# Nanobody substitutions against a RelE/ParE family toxin

An arginine projects from a strand near the N terminus of the target, a type II toxin-antitoxin system RelE/ParE family toxin from Methanosarcinales. Around it lie hydrophobic side chains and backbone groups available for hydrogen bonding. Nothing was tested at the bench: all structures and effects on binding were predicted by a model.

Target sequence: MTYRVVTTPRFEKETKVLFKKDPVLFNRFKKAATSIRDNPECGKPLRNVLKGYRRVHVGHFVLIYEIDGDNNIITLVSFTHHDKAY

Starting nanobody: QVQLQESGGGLVQPGGSLRLSCTASESIFKIREMGWYRQISGKERELVARISIAIGLTDYSDSVKGRFTITRDNTKNTVYLQMNSLKRGDTAVYYCNALVLRRGKYYDIWGQGTQVTVSS

Modelled complex:
């Protein structure tokens, strides 16, 4: 039951410079992404307009993702500071 | 259309090393993930290793963890599989794979395969 992990253009835009400048945050992100891959339901399900998405915290950032169980694909949707998330 | 070219297979003694390469024919930006699968004679194709192109997140089968390492070079549209401490059970045809997103749908693209034989 191994999920494949992919990213959206939004996620890539938000993280390109951030992860280059902050290797500690990048390592925390990688651990979180690995945890999501191994246990996709570990994040908190979101409601209302974000129904179908889940979130975890990575430091002061919120990682929003979705699960496609039919294709075993997890999509990392956004990575936003928690003060600006939602 | 993405086409994959593998290289680097061959014959090696137990305990030896090999390095496989896989180059995509188009810009790696269309590709979400690349990886290596293998087919041991008489068995179904199984995951060996894969890597997210955008973020470099890796995934390995339990049978190769600690011995194999997948890496990417996005400027060359290439992924590499470094295979160390090879065992006779690693003998297989190794296939490069790419996961491509088109029109909201994911497709797997496969290379032709390269033989790896571990034998004394």
């Amino acid at each position: 039951m191994t999920y494949r992990v992919v990213t959206t253009p939004r996620f890539e835009k938000e993280t390109k410079v951030l992860f280059k400048k902050d290797p500690v945050l990048f390592n925390r992100f990688k651990k979180a992404a690995t945890s999501i891959r191994d246990n996709p339901e570990c994040g908190k399900p979101l409601r209302n307009v974000l129904k179908g998405y889940r979130r975890v915290h990575v430091g002061h950032f919120v990682l929003i993702y979705e699960i496609d169980g039919d294709n075993n694909i997890i999509t990392l949707v956004s990575f936003t500071h928690h003060d600006k998330a939602y | 259309q993405v086409q994959l070219q593998e290289s680097g297979g061959g014959l090696v003694q137990p305990g030896g090393s090999l390095r496989l390469s896989c180059t995509a024919s188009e810009s790696i930006f269309k590709i979400r993930e690349m990886g290596w699968y293998r087919q041991i004679s008489g068995k179904e194709r199984e995951l060996v290793a894969r890597i997210s192109i955008a973020i470099g997140l890796t995934d390995y089968s339990d049978s190769v963890k600690g011995r194999f390492t997948i890496t990417r070079d996005n400027t060359k549209n290439t992924v590499y599989l470094q295979m160390n401490s090879l065992k006779r059970g690693d003998t297989a045809v190794y296939y490069c794979n790419a996961l491509v997103l088109r029109r909201g749908k994911y497709y797997d693209i496969w290379g032709q395969g390269t033989q790896v034989t571990v034998s004394s």

Numbering is sequential along each chain rather than by an antibody scheme. The arginine, target R4, was initially surrounded by binder E33, R50, N97, L99 and D108, while CDR2 reached the neighbouring helices. Each round altered the running best and was compared with it.

## Round 1: R32N

Binder R32, in CDR1, lay against target V6. The R32N variant was predicted to bind better and became the running best.

Asparagine kept the V6 contact. Binder K30 gained a hydrogen bond to the target's T7 backbone and binder A54 reached T7, although binder R50 lost its bond to the target's Y3 backbone. A smaller, neutral residue may have let the loops settle closer.

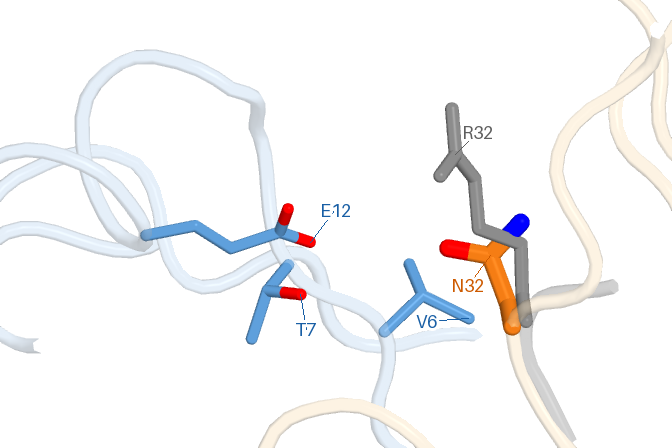
R32N beside target V6, T7 and E12, with the old side chain gray, the new one orange and target residues blue. Throughout, dashed lines are the polar contacts of just the one model drawn; the text follows the consensus of the predictions, so the two can differ.

## Round 2: K30N and S52L

Binder K30, in CDR1, bonded to the target's T7 backbone and formed a salt bridge with E12; binder S52, in CDR2, only grazed target V5. In silico, K30N with S52L lowered affinity sharply, and the pair was discarded.

Leucine packed against V5, displacing binder L57 from it, while N30 found no stable partner. Both lost lysine contacts and added bulk could have contributed.

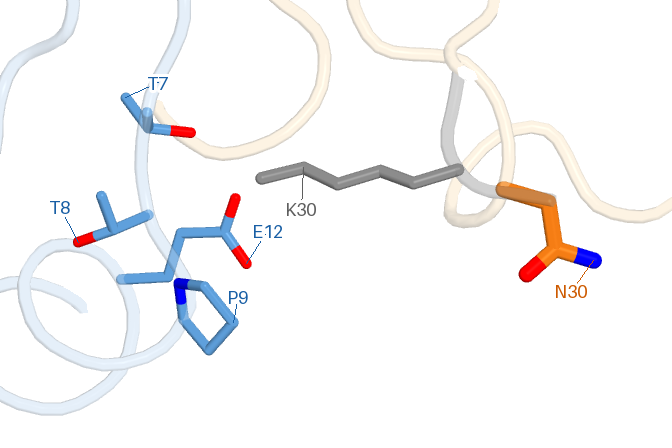
K30N with target T7, T8, P9 and E12.

## Round 3: K30E

K30E reversed the charge of the binder lysine that engaged target T7 and E12. It produced weaker predicted binding and was not kept.

Glutamate merely brushed target P9, and binder N32 took over the bond to T7. The salt bridge had no replacement, suggesting that a positive charge suits this position beside E12.

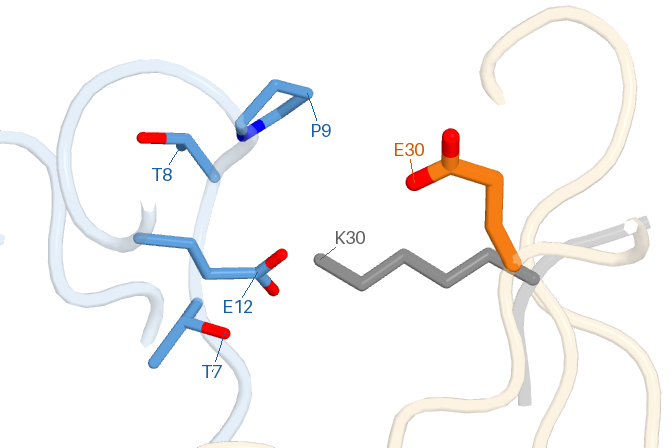
K30E with target T7, T8, P9 and E12.

## Round 4: N32Q

N32Q lengthened the binder amide resting on target V6. The variant was expected to bind about equally well, so asparagine stayed.

Glutamine retained V6 and bonded to the target's T7 backbone, while binder K30 lost its own bond there. Exchanging one donor for another plausibly brought no net gain.

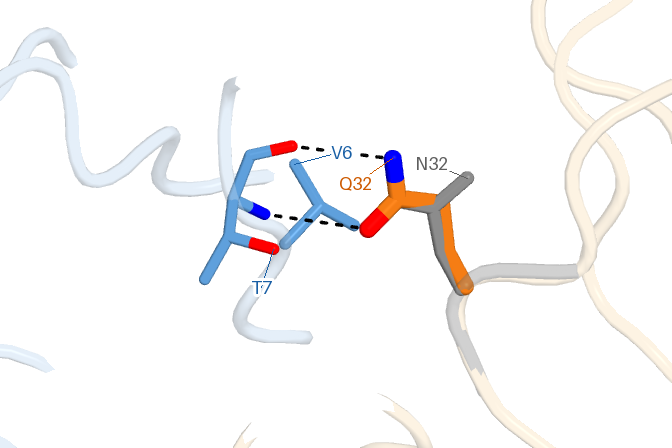
N32Q with target V6 and T7.

## Round 5: D108Y

Binder D108, in CDR3, formed a salt bridge with target R4. In the model, D108Y reduced affinity greatly and was rejected.

Tyrosine packed against the arginine but could not balance its charge. Ring contact was apparently a poor substitute for a carboxylate, even with binder E33 still present.

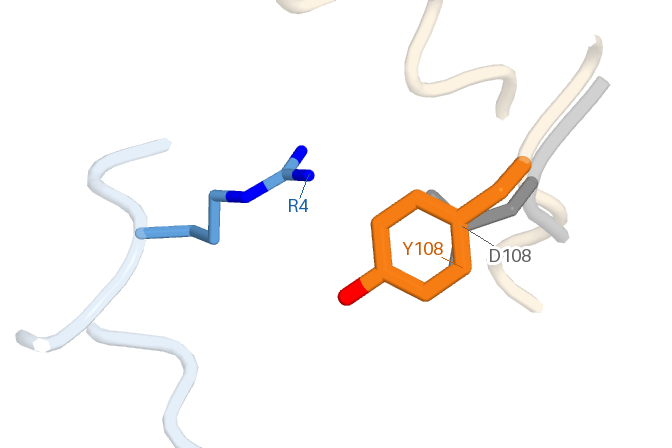
D108Y with target R4.

## Round 6: R50Y and A54S

In CDR2, binder R50 bonded to the target's T2 backbone, close to the like charge of R4, and binder A54 touched target T7 and E12. Together, R50Y and A54S gave much weaker computed binding and were set aside.

Tyrosine bonded to the target's Y3 backbone instead, while serine hydrogen-bonded to T7 and still touched E12. These reasonable-looking contacts did not explain the loss, and this round could not separate the substitutions.

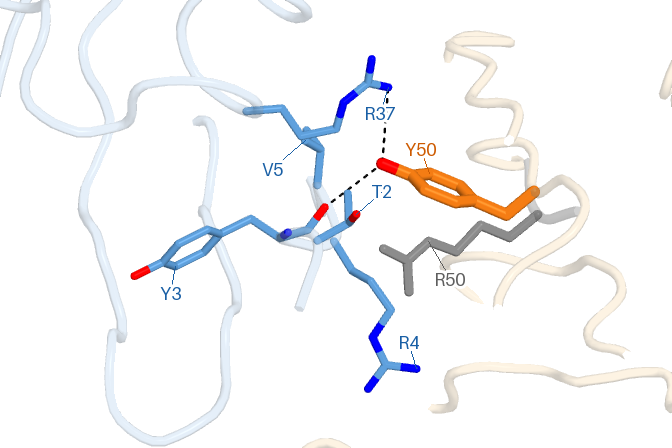
R50Y with target T2, Y3, R4, V5 and R37.

## Round 7: I55M and L99W

Binder I55, in CDR2, contacted target F11 and F29, while binder L99, in CDR3, lay against target R4. The variant carrying I55M and L99W was predicted to be far less able to bind and was dropped.

Methionine touched target V5, T7, F29 and L76, and tryptophan spread over R4, V6 and I73. However, binder E33 stopped packing against R4, and binder A54 left T7 and E12. Either replacement may have gained contacts by pushing its neighbours away.

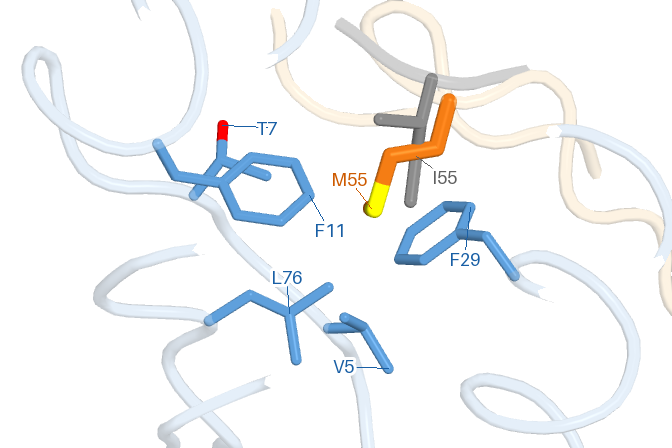
I55M with target V5, T7, F11, F29 and L76.

## Round 8: R50Y

R50Y alone replaced the binder arginine bonded to the target's T2 backbone. Modelled affinity fell steeply, and arginine was retained.

Tyrosine packed against target T2 and R4 and bonded to the Y3 backbone, while binder A54 lost target T7. This substitution was therefore sufficient for a large loss without A54S. Arginine's reach and bond to T2 may have outweighed any repulsion from R4.

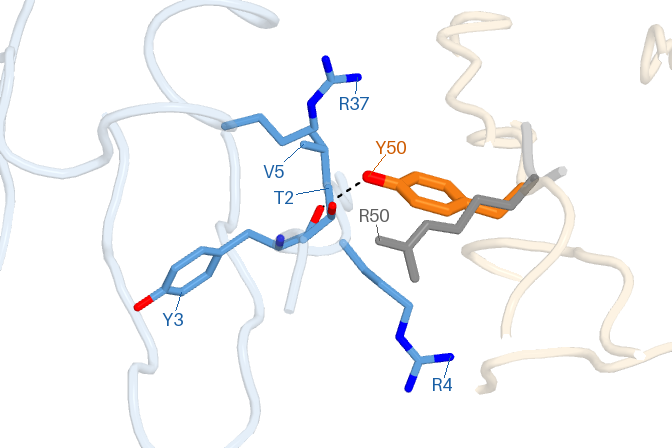
R50Y with target T2, Y3, R4, V5 and R37.

## Round 9: N32V and L99K

Binder N32 rested on target V6, and binder L99 on target R4. Combining N32V with L99K produced far weaker predicted binding, and neither was adopted.

The model could not place this variant reliably, so its contacts were unknown. Lysine might have repelled R4, but an effect of valine could not be excluded.

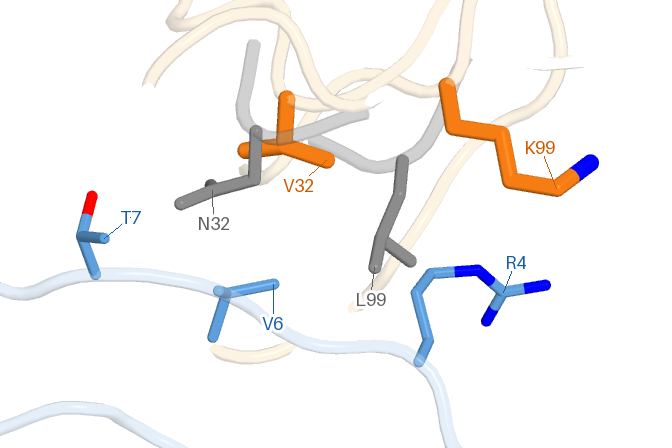
L99K and N32V with target R4, V6 and T7.

## Round 10: S52T and Y106H

Binder S52 made only marginal contact with target V5, and binder Y106, in CDR3, covered target V6 and I73. With S52T and Y106H, the nanobody was expected to bind better, and it became the running best.

Threonine hydrogen-bonded to the V5 backbone, while the smaller histidine kept I73 and relinquished V6. Threonine's branch may have oriented its hydroxyl toward the strand, but neither substitution was tested alone, so the credit belonged to the pair.

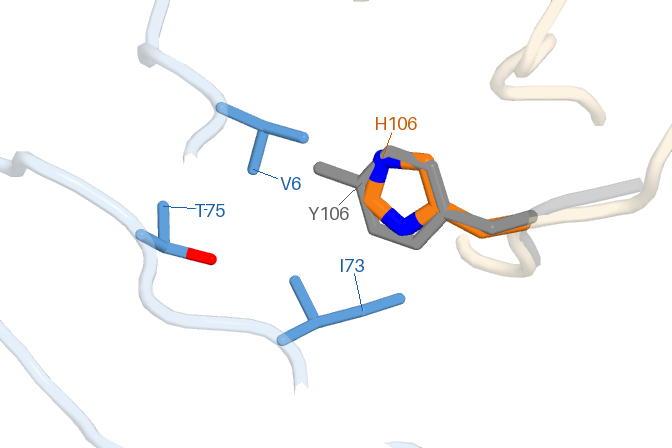
Y106H with target V6, I73 and T75.

## Round 11: I55L

Binder I55 now sat against target T7, F11 and F29. In silico, I55L lowered affinity, so isoleucine remained.

Leucine touched the same residues, leaving the loss unexplained by contacts alone. Isoleucine's branching near the backbone may fit this largely aromatic patch more closely.

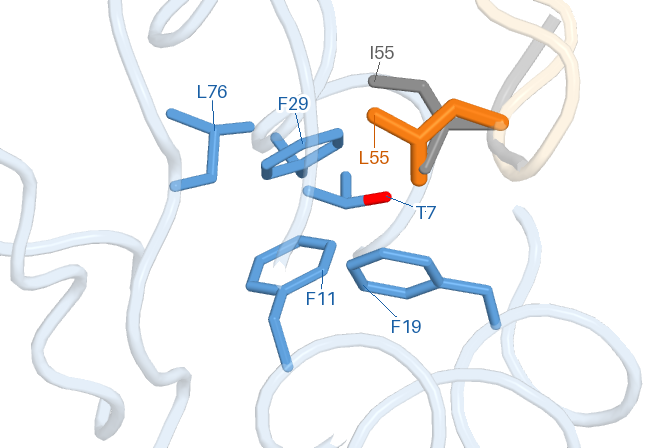
I55L with target T7, F11, F19, F29 and L76.

## Round 12: T58P

Binder T58, in CDR2, hydrogen-bonded to target R37 through its own backbone. T58P left predicted binding essentially unaltered and was not carried forward.

Proline preserved the bond, presumably through its carbonyl, and binder T52 additionally packed against target V5. The side chain at position 58 seemed to matter little.

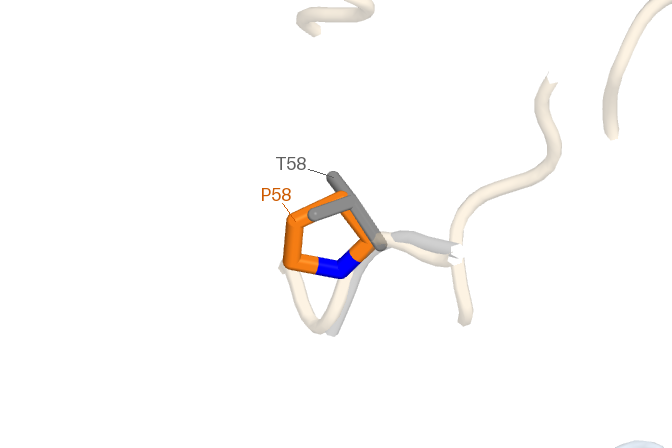
T58P, with no target residue near enough to be drawn.

## Round 13: D59K

Binder D59, in CDR2, packed against target R37 and formed a salt bridge with it. The D59K variant was predicted to bind about as well, and the running best stood.

Lysine touched target T2 and R37, bringing like charges together. Tolerance of this reversal suggested that the salt bridge contributed little.

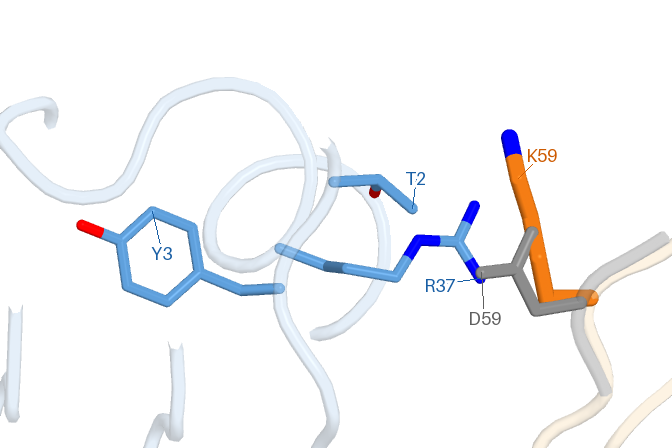
D59K with target T2, Y3 and R37.

## Round 14: L99V

L99V shortened the binder leucine lying against target R4. Computed affinity dropped greatly, and the substitution was rejected.

Valine still touched R4, but the arginine lost its salt bridge with binder E33 and its hydrogen bond with binder N97; binder A54 also left target T7. Leucine probably held R4 in position for its polar partners.

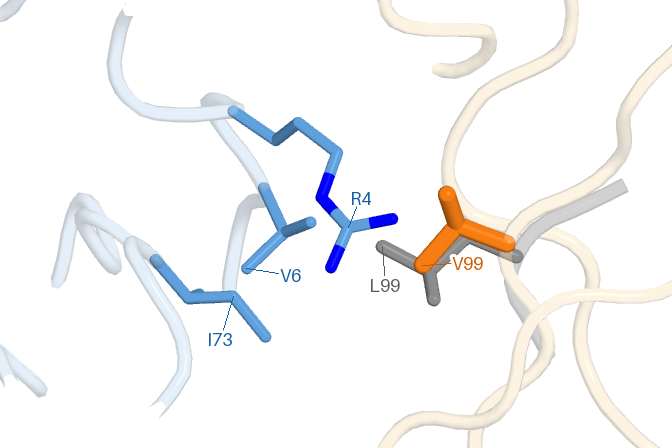
L99V with target R4, V6 and I73.

## Round 15: D59S

D59S removed the binder carboxylate paired with target R37. The result was practically unchanged predicted binding, so aspartate stayed.

Serine hydrogen-bonded to R37, and binder T52 packed against target V5. As with lysine, a negative charge here appeared dispensable.

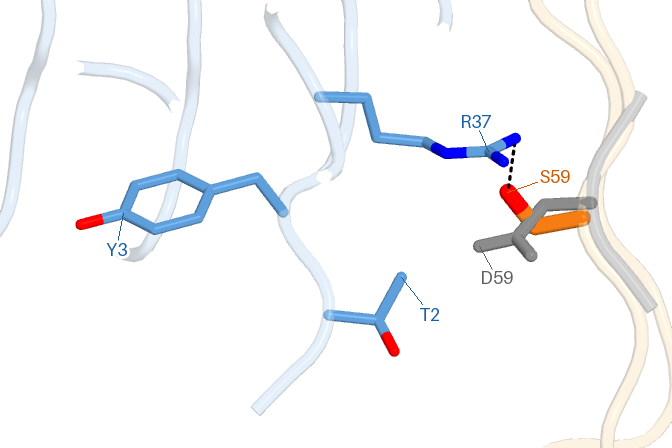
D59S with target T2, Y3 and R37.

## Round 16: K30R and D59P

Binder K30 engaged the target's T7 backbone and E12, while binder D59 paired with target R37. The variant with K30R and D59P was expected to bind less well and was discarded.

Arginine preserved the lysine's interactions and added target P9. Proline scarcely reached R37, and binder T58 lost its backbone bond to that residue. Proline may have distorted the local backbone, although K30R could also have contributed.

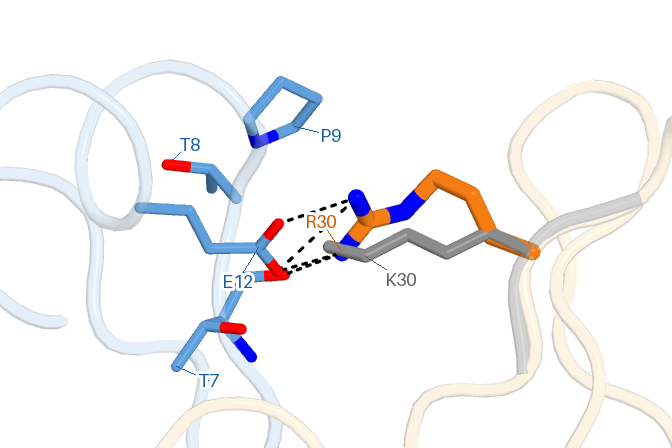
K30R with target T7, T8, P9 and E12.

## Round 17: D59Q

D59Q placed a neutral amide where the binder aspartate bridged to target R37. In the model, affinity hardly changed, and the substitution was not kept.

Glutamine packed against R37 without a salt bridge, again implying that this position accepted varied polar side chains.

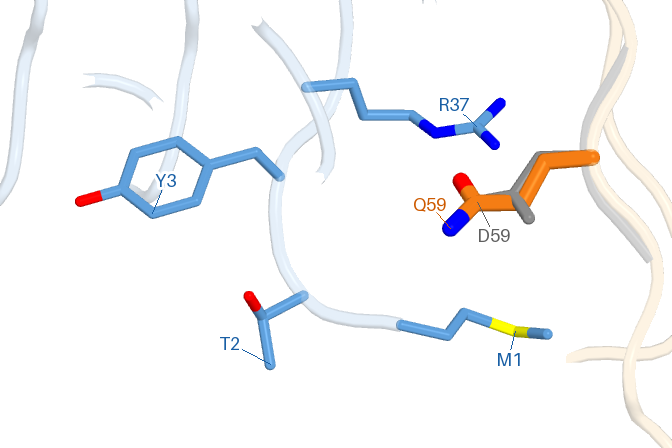
D59Q with target M1, T2, Y3 and R37.

## Round 18: A54E

Binder A54 touched target T7 and E12. A54E produced about the same predicted binding, and alanine was retained.

Glutamate kept both contacts despite approaching the like charge of E12, and binder T52 packed against target V5. The flexible side chain may have eased repulsion by turning its carboxylate toward solvent.

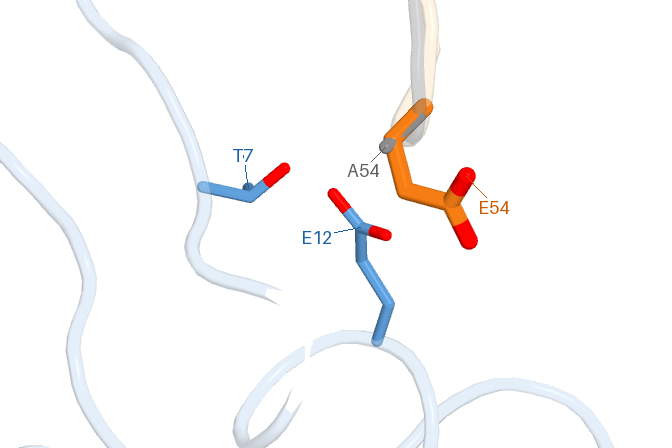
A54E with target T7 and E12.

## The final design and the target's preferences

The best design overall came from round 10 and carried R32N, S52T and Y106H. Its interface was modelled with confidence, and it was predicted to bind far better than the starting nanobody.

Final nanobody: QVQLQESGGGLVQPGGSLRLSCTASESIFKINEMGWYRQISGKERELVARITIAIGLTDYSDSVKGRFTITRDNTKNTVYLQMNSLKRGDTAVYYCNALVLRRGKHYDIWGQGTQVTVSS

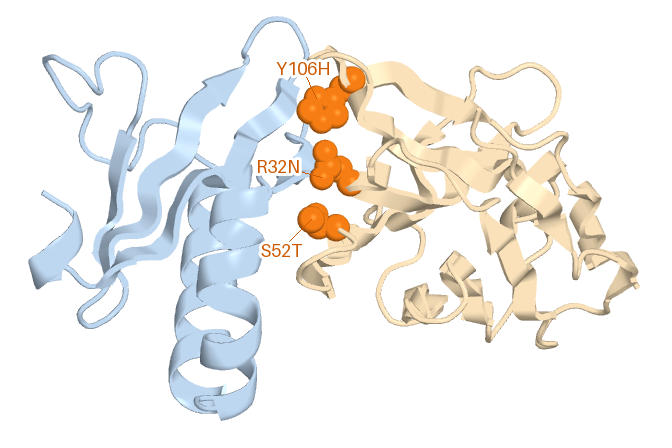
The final complex, with the target pale blue, the binder pale orange and side chains that differ from the start as orange spheres.

Around target R4, the predictions favored an acid at binder position 108 and leucine at 99, alongside the untested E33 and N97. Along the same stretch of the target, they favored arginine at binder 50 for the T2 backbone, lysine at 30 for T7 and E12, and an amide side chain at 32 over V6. Isoleucine at 55 suited target F11 and F29, while threonine at 52 and histidine at 106 were favored as a pair.

Binder positions 54, 58 and 59 tolerated their single substitutions without predicted gain. The predictions argued against tyrosine at 50 or 108, valine at 99, leucine at 55 and an acid at 30, and gave reason for caution with proline at 59. Above all, they favored preserving the arrangement around R4 and the bonds to the target's backbone over adding bulk for extra contact.